Mutations in an antibody Fv against a Nocardioides metal-sensing repressor

The target is a metal-sensing transcriptional repressor from Nocardioides, possibly a single domain of the protein.

Target sequence: MELQSEDISAVILRMKRAHGHLASVISMLETGVDDESALTQLAAVNKAISRSGYALVFHALHVRSGDPVVDTDELKRIEKLFLSLA

The binder is an antibody Fv with these starting chains: VH: QVQLVQSGAEVKKPGASVKVSCKASGYLSDDDFINWVRQATGQGLEWMGGMNFEYGFAGYAQKFQGRVTMTTNTAISTAYMELSSLRSEDTAVYYCVREQFIEEGGGEYVLSDPWGQGTLVTVSS VL: QSVLTQPPSASGTPGQRVTISCSGSSSNGGLILMSWYQQLPGTAPKLLIYSNNRRASGVPDRFSGSKSGTSASLAIGGLQSEDEADYYCAAFDDNDPLRFVFGGGTRLTVL

Here is the predicted structure of the unmutated complex.
């Protein structure tokens, strides 16, 4: 089953979309759009970034679970990173 | 199940504007985009732009930049596409289509079903 | 920006396997996530394949997608007369994924 390479492309695409949304929020602030509207958009960007981070962690774990040699220190570092996204 | 129902056919003169509506029945996620795709008779599909339905941020095809405006009214679950400075070559069927986030395989955005039924816009003098 | 190139036509006879190619450019070496759409005459397009090789719900397994680099293929096995349609590849731009592009389309004729 070869899902890992396609999965990272999807994660990258999701991150690029969050980046574009953030650029839009910055533009709203530069043009003096209502603060409450900008904060609502920023909350959505934050959610999209977190989802991208979870997808990246999932990808990292999935790639390593197919490896016959398990590095427990590496898995612990990934777990720590996952918890920092929460 | 989401269904997209578009406004009826329009006849316009060159230089005018047209605004096509696309009403969603059913629930749209805050990740969903409504995209607009047009097709002239005997021609291929042409993506015009897409807008996040809930938050209203958008991407536009370079060809239509400056002429197309997309908006949403979430209170009535409706997306709009307005094309200005119409020309005869803008005669086409205009579709709205849902872009959804599909979770399988780590997640990705896809222009999926449903498509709207299409709105014929005829530009003639 | 991104351009997806398809042959304008393809043909086959019932029972054959036909492939339709789609070539994209990638200026940054990024991966392309290709989708494929079927359009029967007088109807809206229908999603067949997404994520290069995943079939949409309800699509028969005789339809399959594959990708190598920036090139993709749609394969139709066990060709049937009902497969006569226009086929489009499509993808989000790998540099600006708020932008989407369709290929020029391939008219498949079943002889």
């Amino acid at each position: 089953m070869e899902l890992q390479s396609e999965d990272i492309s999807a994660v990258i695409l999701r991150m690029k979309r969050a980046h574009g949304h953030l650029a839009s929020v910055i533009s709203m602030l530069e043009t003096g759009v209502d603060d409450e509207s900008a904060l609502t958009q920023l909350a959505a960007v934050n959610k999209a970034i977190s989802r991208s981070g979870y997808a990246l962690v999932f990808h990292a774990l999935h790639v390593r679970s197919g490896d016959p040699v398990v590095d427990t220190d590496e898995l612990k570092r990934i777990e720590k990173l996952f918890l920092s996204l929460a | 199940q989401v269904q997209l129902v578009q406004s009826g056919a329009e006849v316009k003169k060159p230089g005018a504007s047209v605004k096509v509506s696309c009403k969603a029945s059913g629930y749209l996620s805050d990740d969903d985009f409504i995209n607009w795709v047009r097709q002239a008779t005997g021609q291929g599909l042409e993506w015009m732009g897409g807008m996040n339905f809930e938050y209203g941020f958008a991407g536009y095809a370079q060809k239509f930049q400056g002429r197309v405006t997309m908006t949403t009214n979430t209170a009535i679950s409706t997306a709009y596409m307005e094309l200005s400075s119409l020309r005869s070559e803008d005669t086409a069927v205009y579709y709205c289509v849902r872009e959804q986030f599909i979770e399988e395989g780590g997640g990705e955005y896809v222009l999926s079903d449903p498509w709207g039924q299409g709105t014929l816009v005829t530009v003639s003098s | 920006q991104s351009v997806l190139t398809q042959p304008p036509s393809a043909s086959g006879t019932p029972g054959q396997r036909v492939t339709i190619s789609c070539s994209g450019s990638s200026s940054n070496g990024g991966l392309i996530l290709m989708s494929w759409y079927q359009q029967l005459p007088g109807t809206a397009p229908k999603l067949l394949i997404y994520s290069n090789n995943r079939r949409a719900s309800g699509v028969p397994d005789r339809f399959s997608g594959s990708k190598s680099g920036t090139s993709a293929s749609l394969a139709i096995g066990g060709l049937q007369s009902e497969d006569e349609a226009d086929y489009y590849c499509a993808a989000f731009d790998d540099n600006d994924p708020l932008r989407f592009v369709f290929g020029g389309g391939t008219r498949l004729t079943v002889l």

The site is helical and rich in positive charge. One stretch of the target presents Ser9, Ala10, Leu13, Arg14, Lys16, Arg17 and His21, and another presents Gln41, Ala44, Lys47 and Arg51. Antibody residues are numbered sequentially along each chain. All structures and binding changes here are computed, with none measured in the lab. Each step mutates the running best, initially the starting design, and is compared with it.

Step 1. Heavy-chain F57I with light-chain S51G is predicted to impair binding. Heavy-chain Phe57, in CDR-H2, rests against target His21, while light-chain Ser51, in CDR-L2, has no consistent partner. The variant cannot be placed reliably on the target, so its contacts are unknown. Isoleucine may be a poor substitute for a flat ring beside histidine, but the glycine could also contribute. Neither mutation is kept.

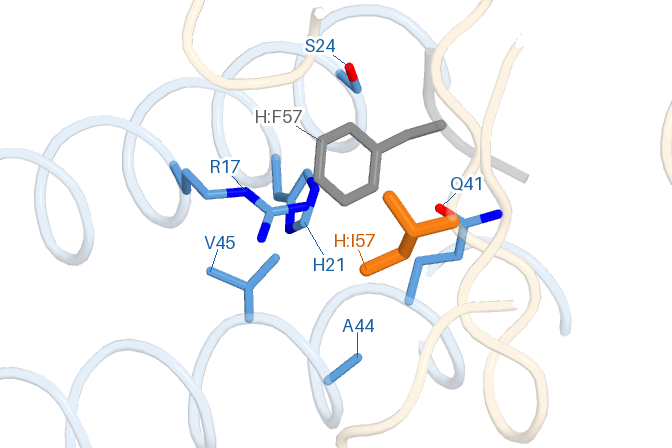
Heavy-chain F57I near target Arg17, His21 and Gln41, with the old side chain gray, the new one orange and target residues blue. Only one of the repeated predictions is pictured each time, with dashes for its possible hydrogen bonds; the description keeps to bonds found in a majority of the models.

Step 2. With heavy-chain D31N and light-chain P97N, predicted binding is much weaker. Heavy-chain Asp31, in CDR-H1, forms a salt bridge with target Arg51. Light-chain Pro97, in CDR-L3, lies against target Lys16 and Arg17 and hydrogen-bonds to Arg17 through its backbone. The variant's placement is uncertain. Losing either the charge or the ring that restrains the loop could be responsible, and both mutations are dropped.

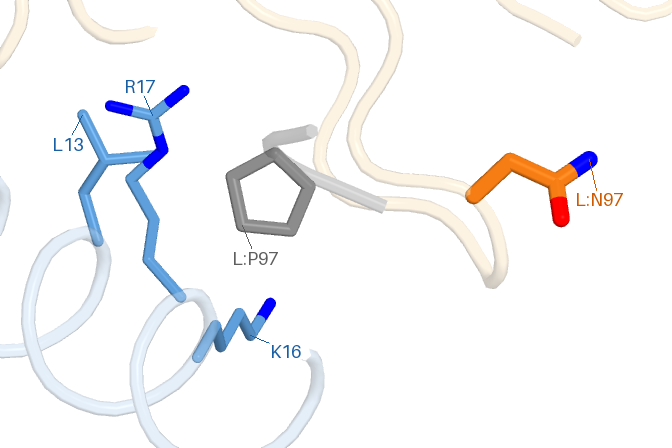
Light-chain P97N, laid onto the earlier design's pose, beside target Leu13, Lys16 and Arg17.

Step 3. Light-chain L33W is computed to be unfavorable. The CDR-L1 leucine fits against target Ser9 and Ala10, whose small side chains let it approach the helix closely. No dependable binding geometry emerges with tryptophan, perhaps because the indole is too bulky for that space. The leucine stays.

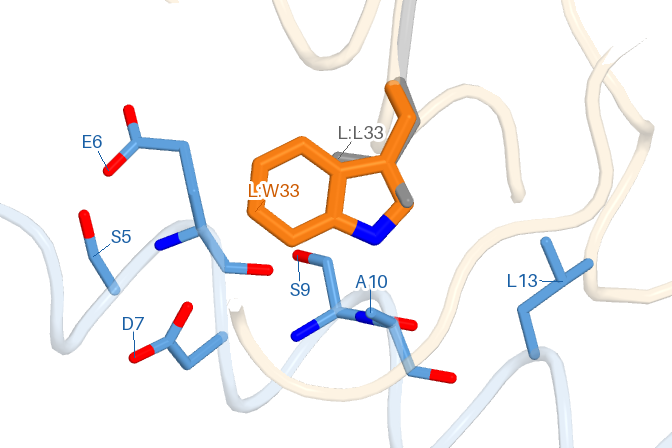
Light-chain L33W, laid onto the earlier design's pose, near target Ser9, Ala10 and Leu13.

Step 4. Heavy-chain F57D is predicted to diminish binding sharply. The ring that meets target His21 gives way to a short carboxylate, and the model settles on no trustworthy arrangement. This mutation stands alone, so the loss belongs to position 57. Despite the site's positive charge, this spot appears to prefer a large nonpolar surface, and the phenylalanine remains.

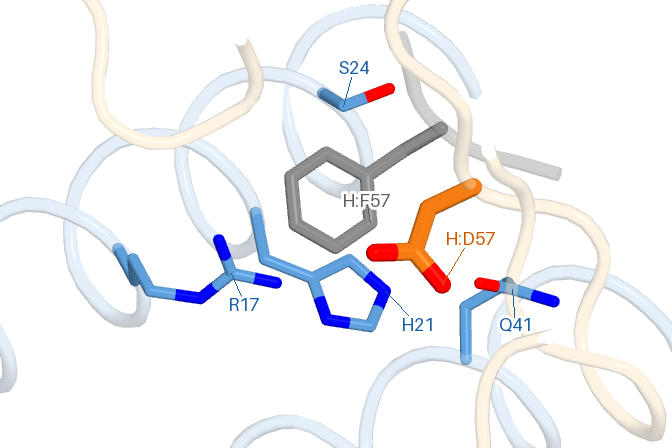
Heavy-chain F57D near target Arg17, His21, Ser24 and Gln41.

Step 5. Heavy-chain F33V and E99D together make predicted binding weaker. Both original residues engage target Arg17: Phe33 in CDR-H1 by packing, and Glu99 in CDR-H3 by a salt bridge. The shorter replacements may fail to reach the arginine, although the complex is too uncertain to show this. The starting design remains the running best.

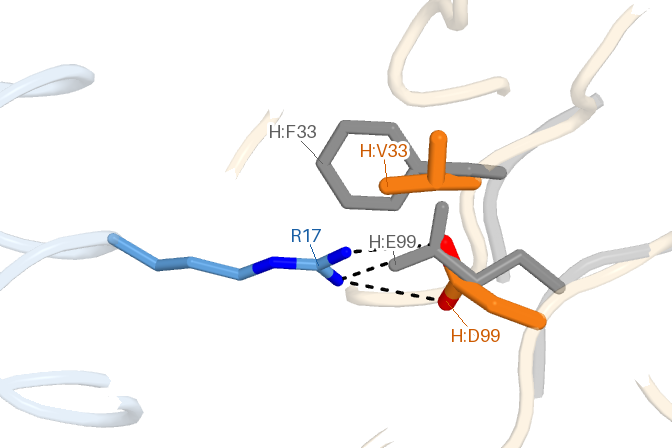
Heavy-chain E99D and F33V beside target Arg17.

Step 6. Light-chain D94L with L98Y is predicted to improve binding. In CDR-L3, Asp94 offers only a backbone hydrogen bond to target Lys16. Leucine preserves that bond and adds packing against target Ile12 and Leu13, a natural match for an aliphatic side chain. Tyr98 lies along target Arg17 as the leucine did and also hydrogen-bonds to its backbone. Light-chain Ile32 gains contact with target Leu13 too. Either mutation could account for the gain, and both enter the running best.

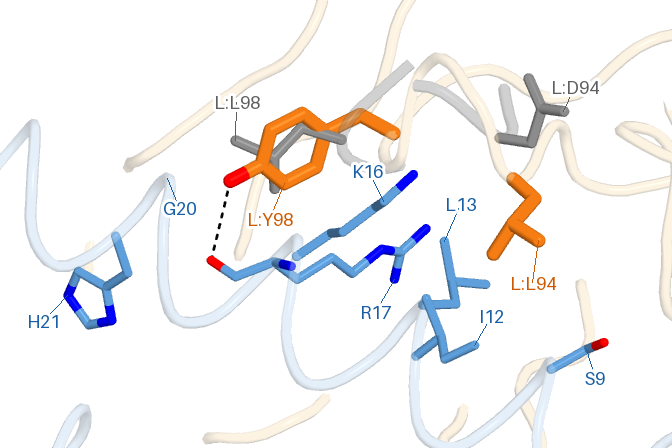
Light-chain D94L and L98Y near target Ile12, Leu13, Lys16 and Arg17.

Step 7. Predicted binding is stronger with light-chain I32V and S51L. In CDR-L1, Ile32 meets target Ser9 and Leu13, whereas valine meets only Ser9. Leu51 just grazes target Glu6, where the serine had no regular contact. These small changes do not explain the improvement. Both mutations are carried forward.

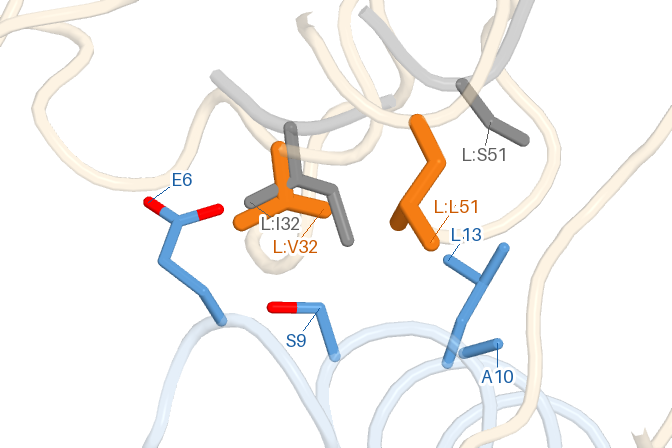
Light-chain I32V and S51L near target Glu6, Ser9, Ala10 and Leu13.

Step 8. Heavy-chain G106E with light-chain N52S is predicted to be deleterious. Heavy-chain Gly106, in CDR-H3, brushes target Phe58, His59 and His62. The glutamate instead makes a backbone-to-backbone hydrogen bond with target Ala10, on a different helix. In CDR-L2, Ser52 loses the faint contact that asparagine has with target Glu6. The change of partners suggests a displaced CDR-H3, which may depend on glycine's flexibility. The pair is discarded.

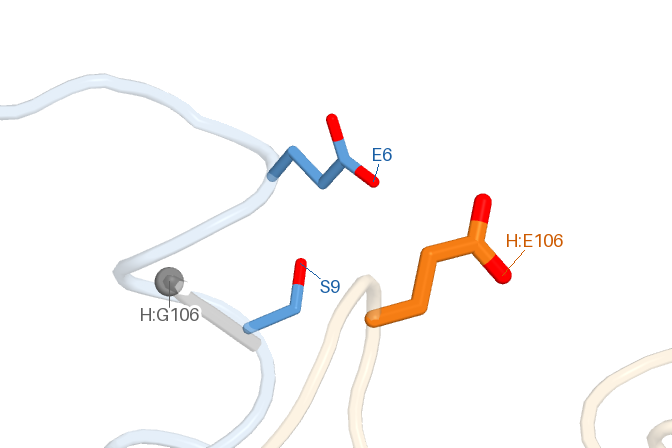
Heavy-chain G106E, with the old binder laid onto the new pose, shown with target Glu6 and Ser9.

Step 9. Heavy-chain Y55R plus F101V is predicted to diminish binding. Tyr55, in CDR-H2, covers target Thr40 and Ala44 and makes a backbone hydrogen bond to Gln41. Arginine lies against target Ala44 and Lys47 but loses that bond and brings positive charge near target Arg14. In CDR-H3, Phe101 spans target Ala10, Leu13 and Arg14, while valine hardly reaches Arg14. Repulsion and lost packing plausibly outweigh new contacts from heavy-chain Phe57 to target Ser24 and heavy-chain Glu108 to target Ala55. Neither mutation is kept.

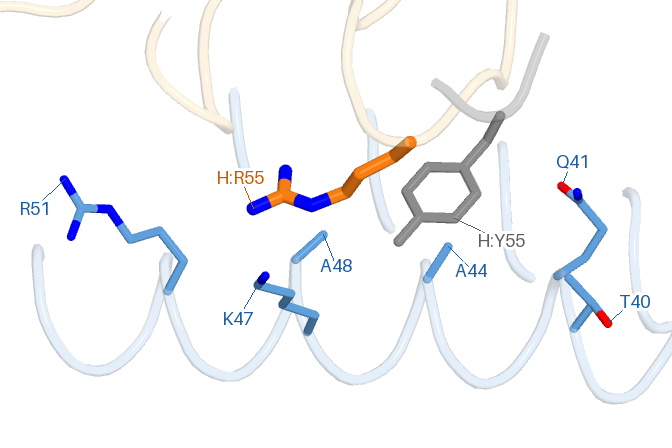
Heavy-chain Y55R near target Thr40, Gln41, Ala44 and Lys47.

Step 10. Heavy-chain D31N with V110L is predicted to be neutral. Asp31 now forms salt bridges with target Arg14 and Arg51. Asparagine replaces them with hydrogen bonds and still packs against Arg51. Position 110, in CDR-H3, trades a marginal contact with target Ala10 for one with Leu13. Hydrogen bonding may therefore suffice at position 31, which casts suspicion on light-chain P97N in step 2, although the background differs. The running best is unchanged.

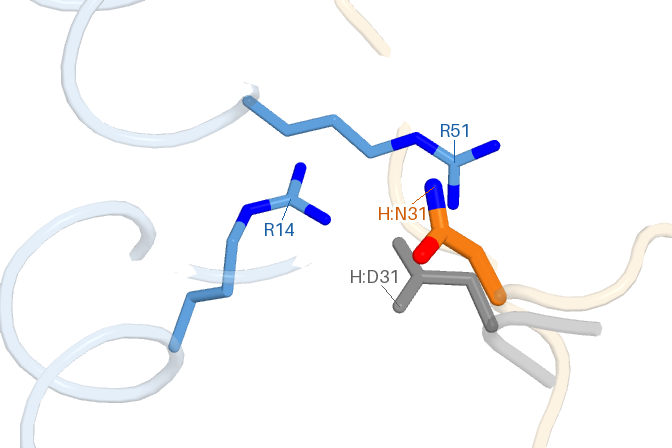
Heavy-chain D31N beside target Arg14 and Arg51.

Step 11. Light-chain V32T and F92R leave predicted binding about the same. Threonine keeps valine's contact with target Ser9 and adds a hydrogen bond. In CDR-L3, Arg92 lies against target Leu13 as the phenylalanine does, but places a positive charge near target Arg17. Heavy-chain Tyr55 also loses its backbone bond to target Gln41. Gains and losses may cancel, and the pair is not adopted.

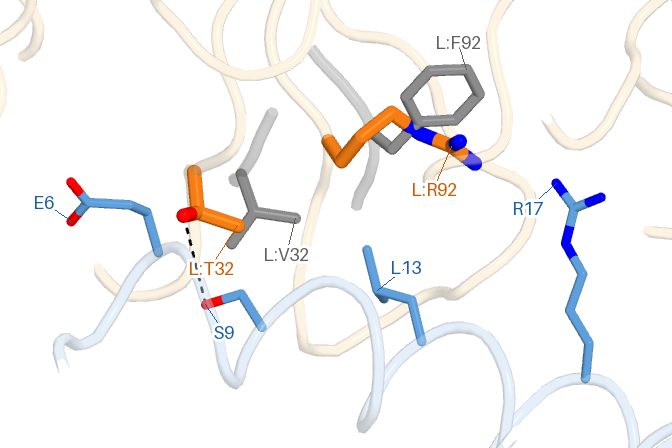
Light-chain F92R and V32T near target Ser9, Leu13 and Arg17.

Step 12. The combination of heavy-chain F101L and light-chain L94F is computed to be unfavorable. Heavy-chain Leu101 only skims target Ala10 and Arg14 and misses Leu13, all of which the phenylalanine covers. Light-chain Phe94 keeps target Ile12 and the backbone bond to Lys16, but exchanges Leu13 for Ser9. Both positions thus let go of target Leu13, a possible reason for the decline. Both mutations are dropped.

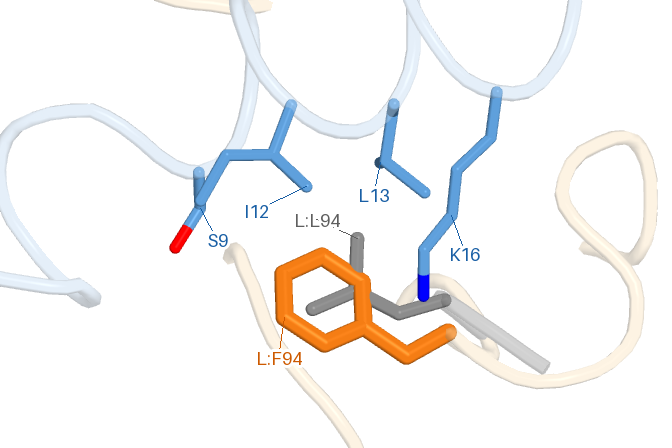
Light-chain L94F near target Ser9, Ile12, Leu13 and Lys16.

Step 13. Heavy-chain G107I is predicted to boost binding. This CDR-H3 glycine lightly touches target Asp7, and isoleucine extends the light contact to His59 and His62. The gain belongs to this mutation, though such faint contacts explain it only weakly. The branched side chain may fill some space between helices or steady the loop. Ile107 joins the running best.

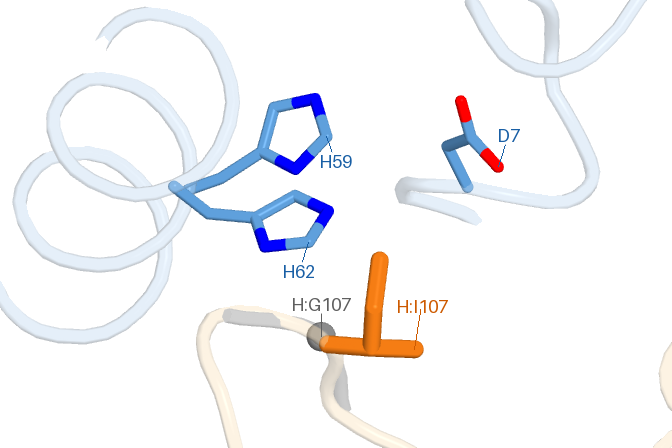
Heavy-chain G107I near target Asp7, His59 and His62.

Step 14. Heavy-chain G105A has essentially no effect on predicted binding. Glycine and alanine at this CDR-H3 position both hydrogen-bond to target His62 through the backbone. The methyl group finds no partner and apparently disturbs nothing. The running best keeps its glycine.

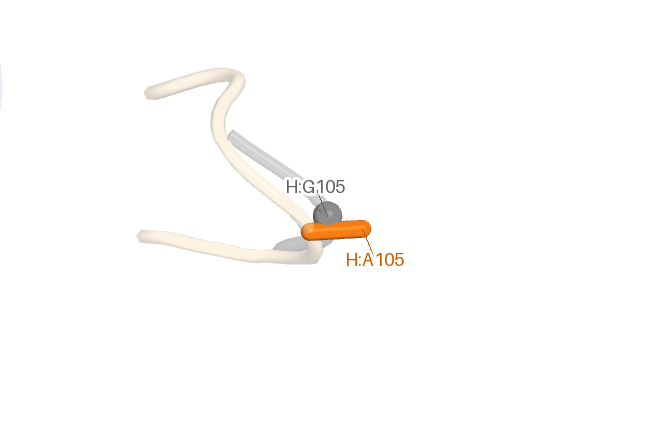
Heavy-chain G105A, with no target residue close enough to be drawn.

Step 15. Heavy-chain D30E with Y109S is predicted to impair binding. Asp30, in CDR-H1, forms salt bridges with target Lys47 and Arg51, and glutamate retains them while adding packing against Lys47. Position 109, in CDR-H3, is at the edge of target Ala10 as either tyrosine or serine. Light-chain Tyr98 regains a hydrogen bond to the backbone of target Arg17. These contacts do not account for the loss, though the removed ring might support its own loop. The pair is set aside.

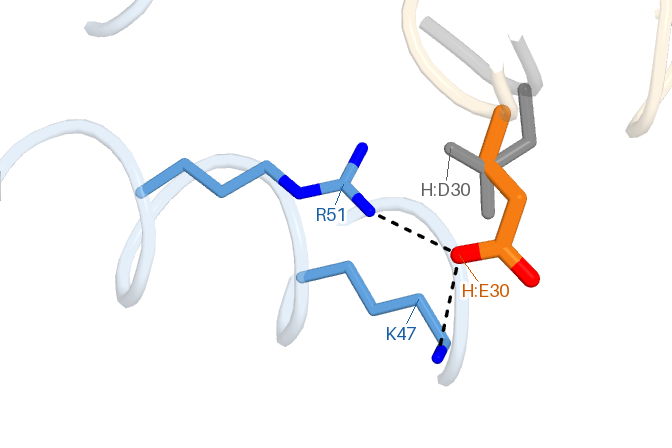
Heavy-chain D30E beside target Lys47 and Arg51.

Step 16. Predicted binding is weaker with heavy-chain D30E and F101L. Glu30 again preserves the salt bridges to target Lys47 and Arg51, while Leu101 keeps target Arg14 but loses Ala10. Heavy-chain Phe33 gains contact with target Arg17. However, heavy-chain Asp31 loses its salt bridge to target Arg14 and its packing on Arg51, and heavy-chain Glu103 leaves target Phe58. As in steps 9 and 12, a smaller residue at 101 accompanies a decline, though never in isolation. Neither mutation is kept.

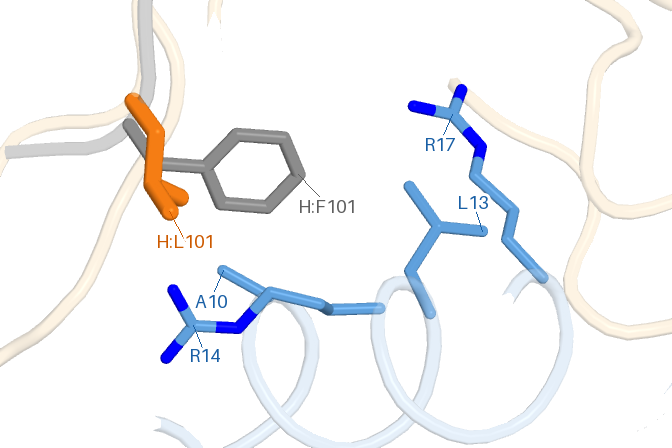
Heavy-chain F101L near target Ala10, Leu13, Arg14 and Arg17.

Step 17. Heavy-chain F57T with E99W is computed to be strongly unfavorable. Threonine still contacts target His21, as the phenylalanine does. Trp99 replaces the salt bridge to target Arg17 with packing, and heavy-chain Phe33 and Phe101 also gather against that arginine. Meanwhile Phe101 leaves target Ala10, and heavy-chain Tyr55 loses its contact with target Thr40 and its hydrogen bond to Lys47. An arginine enclosed by rings without its counter-charge may be costly, as may the missing ring at 57. Both mutations are discarded.

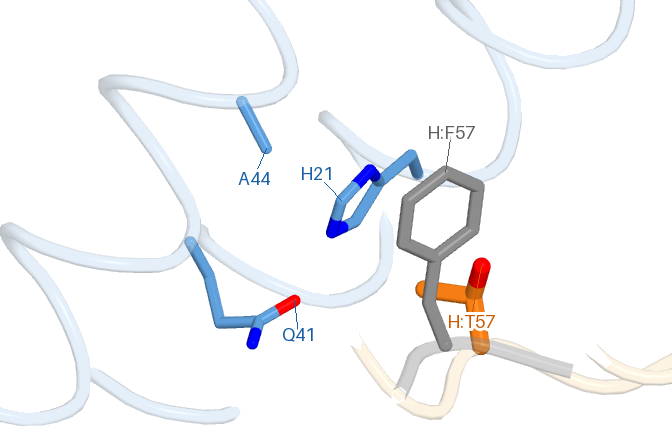
Heavy-chain F57T near target His21, Gln41 and Ala44.

Step 18. Heavy-chain D30W with F101W is predicted to be beneficial. Trp30 gives up the aspartate's salt bridges and lies across target Lys47, Ala48 and Arg51, where the long basic side chains offer hydrocarbon surface. Trp101 adds target Leu13 to the phenylalanine's Ala10 and Arg14. Heavy-chain Asp31 shifts its packing from target Arg51 to Arg14. Heavy-chain Tyr55 loses its hydrogen bond to target Lys47, and heavy-chain Glu108 leaves target Val11. Broader aromatic coverage plausibly outweighs the losses, but neither tryptophan can be credited alone. Both are kept.

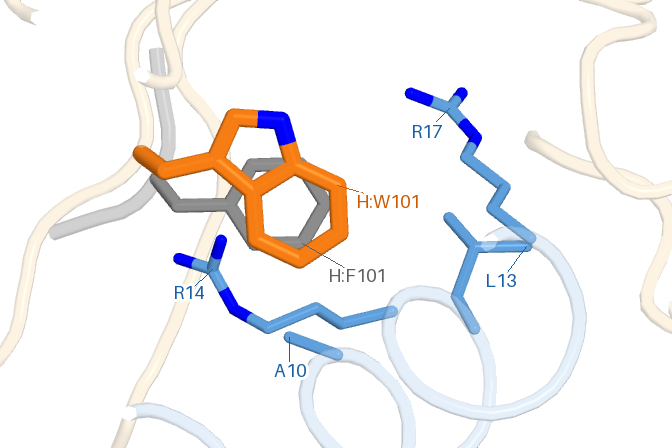
Heavy-chain F101W near target Ala10, Leu13, Arg14 and Arg17.

The design from step 18 is the overall best. It carries heavy-chain D30W, F101W and G107I with light-chain I32V, S51L, D94L and L98Y. Its predicted binding is much stronger than that of the starting design, and its interface is modelled with confidence.

Final sequences: VH: QVQLVQSGAEVKKPGASVKVSCKASGYLSWDDFINWVRQATGQGLEWMGGMNFEYGFAGYAQKFQGRVTMTTNTAISTAYMELSSLRSEDTAVYYCVREQWIEEGGIEYVLSDPWGQGTLVTVSS VL: QSVLTQPPSASGTPGQRVTISCSGSSSNGGLVLMSWYQQLPGTAPKLLIYLNNRRASGVPDRFSGSKSGTSASLAIGGLQSEDEADYYCAAFDLNDPYRFVFGGGTRLTVL

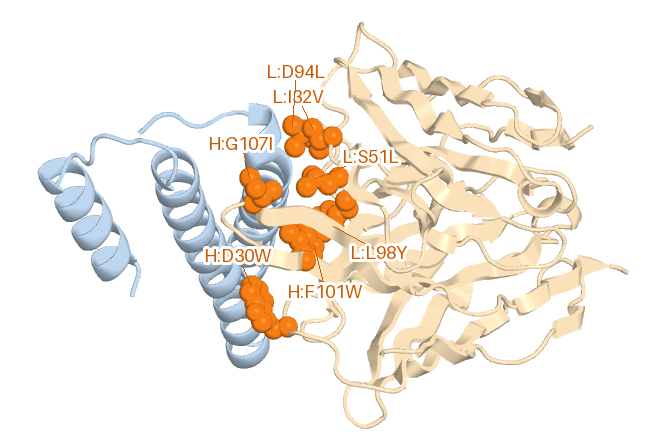
The whole final complex, with the target pale blue, the binder pale orange and side chains that differ from the start as orange spheres.

Against this target, the predictions favor nonpolar coverage of the helix running from Ser9 to Arg17. Light-chain Val32 and Leu33 sit by its small residues, light-chain Phe92 and Leu94 cover target Leu13, and light-chain Pro97 and Tyr98 lie along target Arg17. Aromatics are favored at heavy-chain 101 over target Ala10, Leu13 and Arg14, at 57 against His21, at 55 over Thr40 and Ala44, and at 30 across Lys47 and Arg51. Most of these preferences rest on paired mutations, so individual contributions remain uncertain.

The predictions also favor acidic partners for the target's arginines: heavy-chain Glu99 for Arg17, Glu108 for Arg14, and Asp31 for Arg14 and Arg51, although asparagine appears tolerable at 31. In CDR-H3, they favor isoleucine at 107, beside a glycine at 106 and a small residue at 105 whose backbones bond to target His59 and His62. They argue most directly against aspartate at heavy-chain 57 and tryptophan at light-chain 33. More tentatively, they advise against shrinking heavy-chain 101, replacing heavy-chain Glu99 or light-chain Pro97, and putting arginine at heavy-chain 55 on this already positive surface.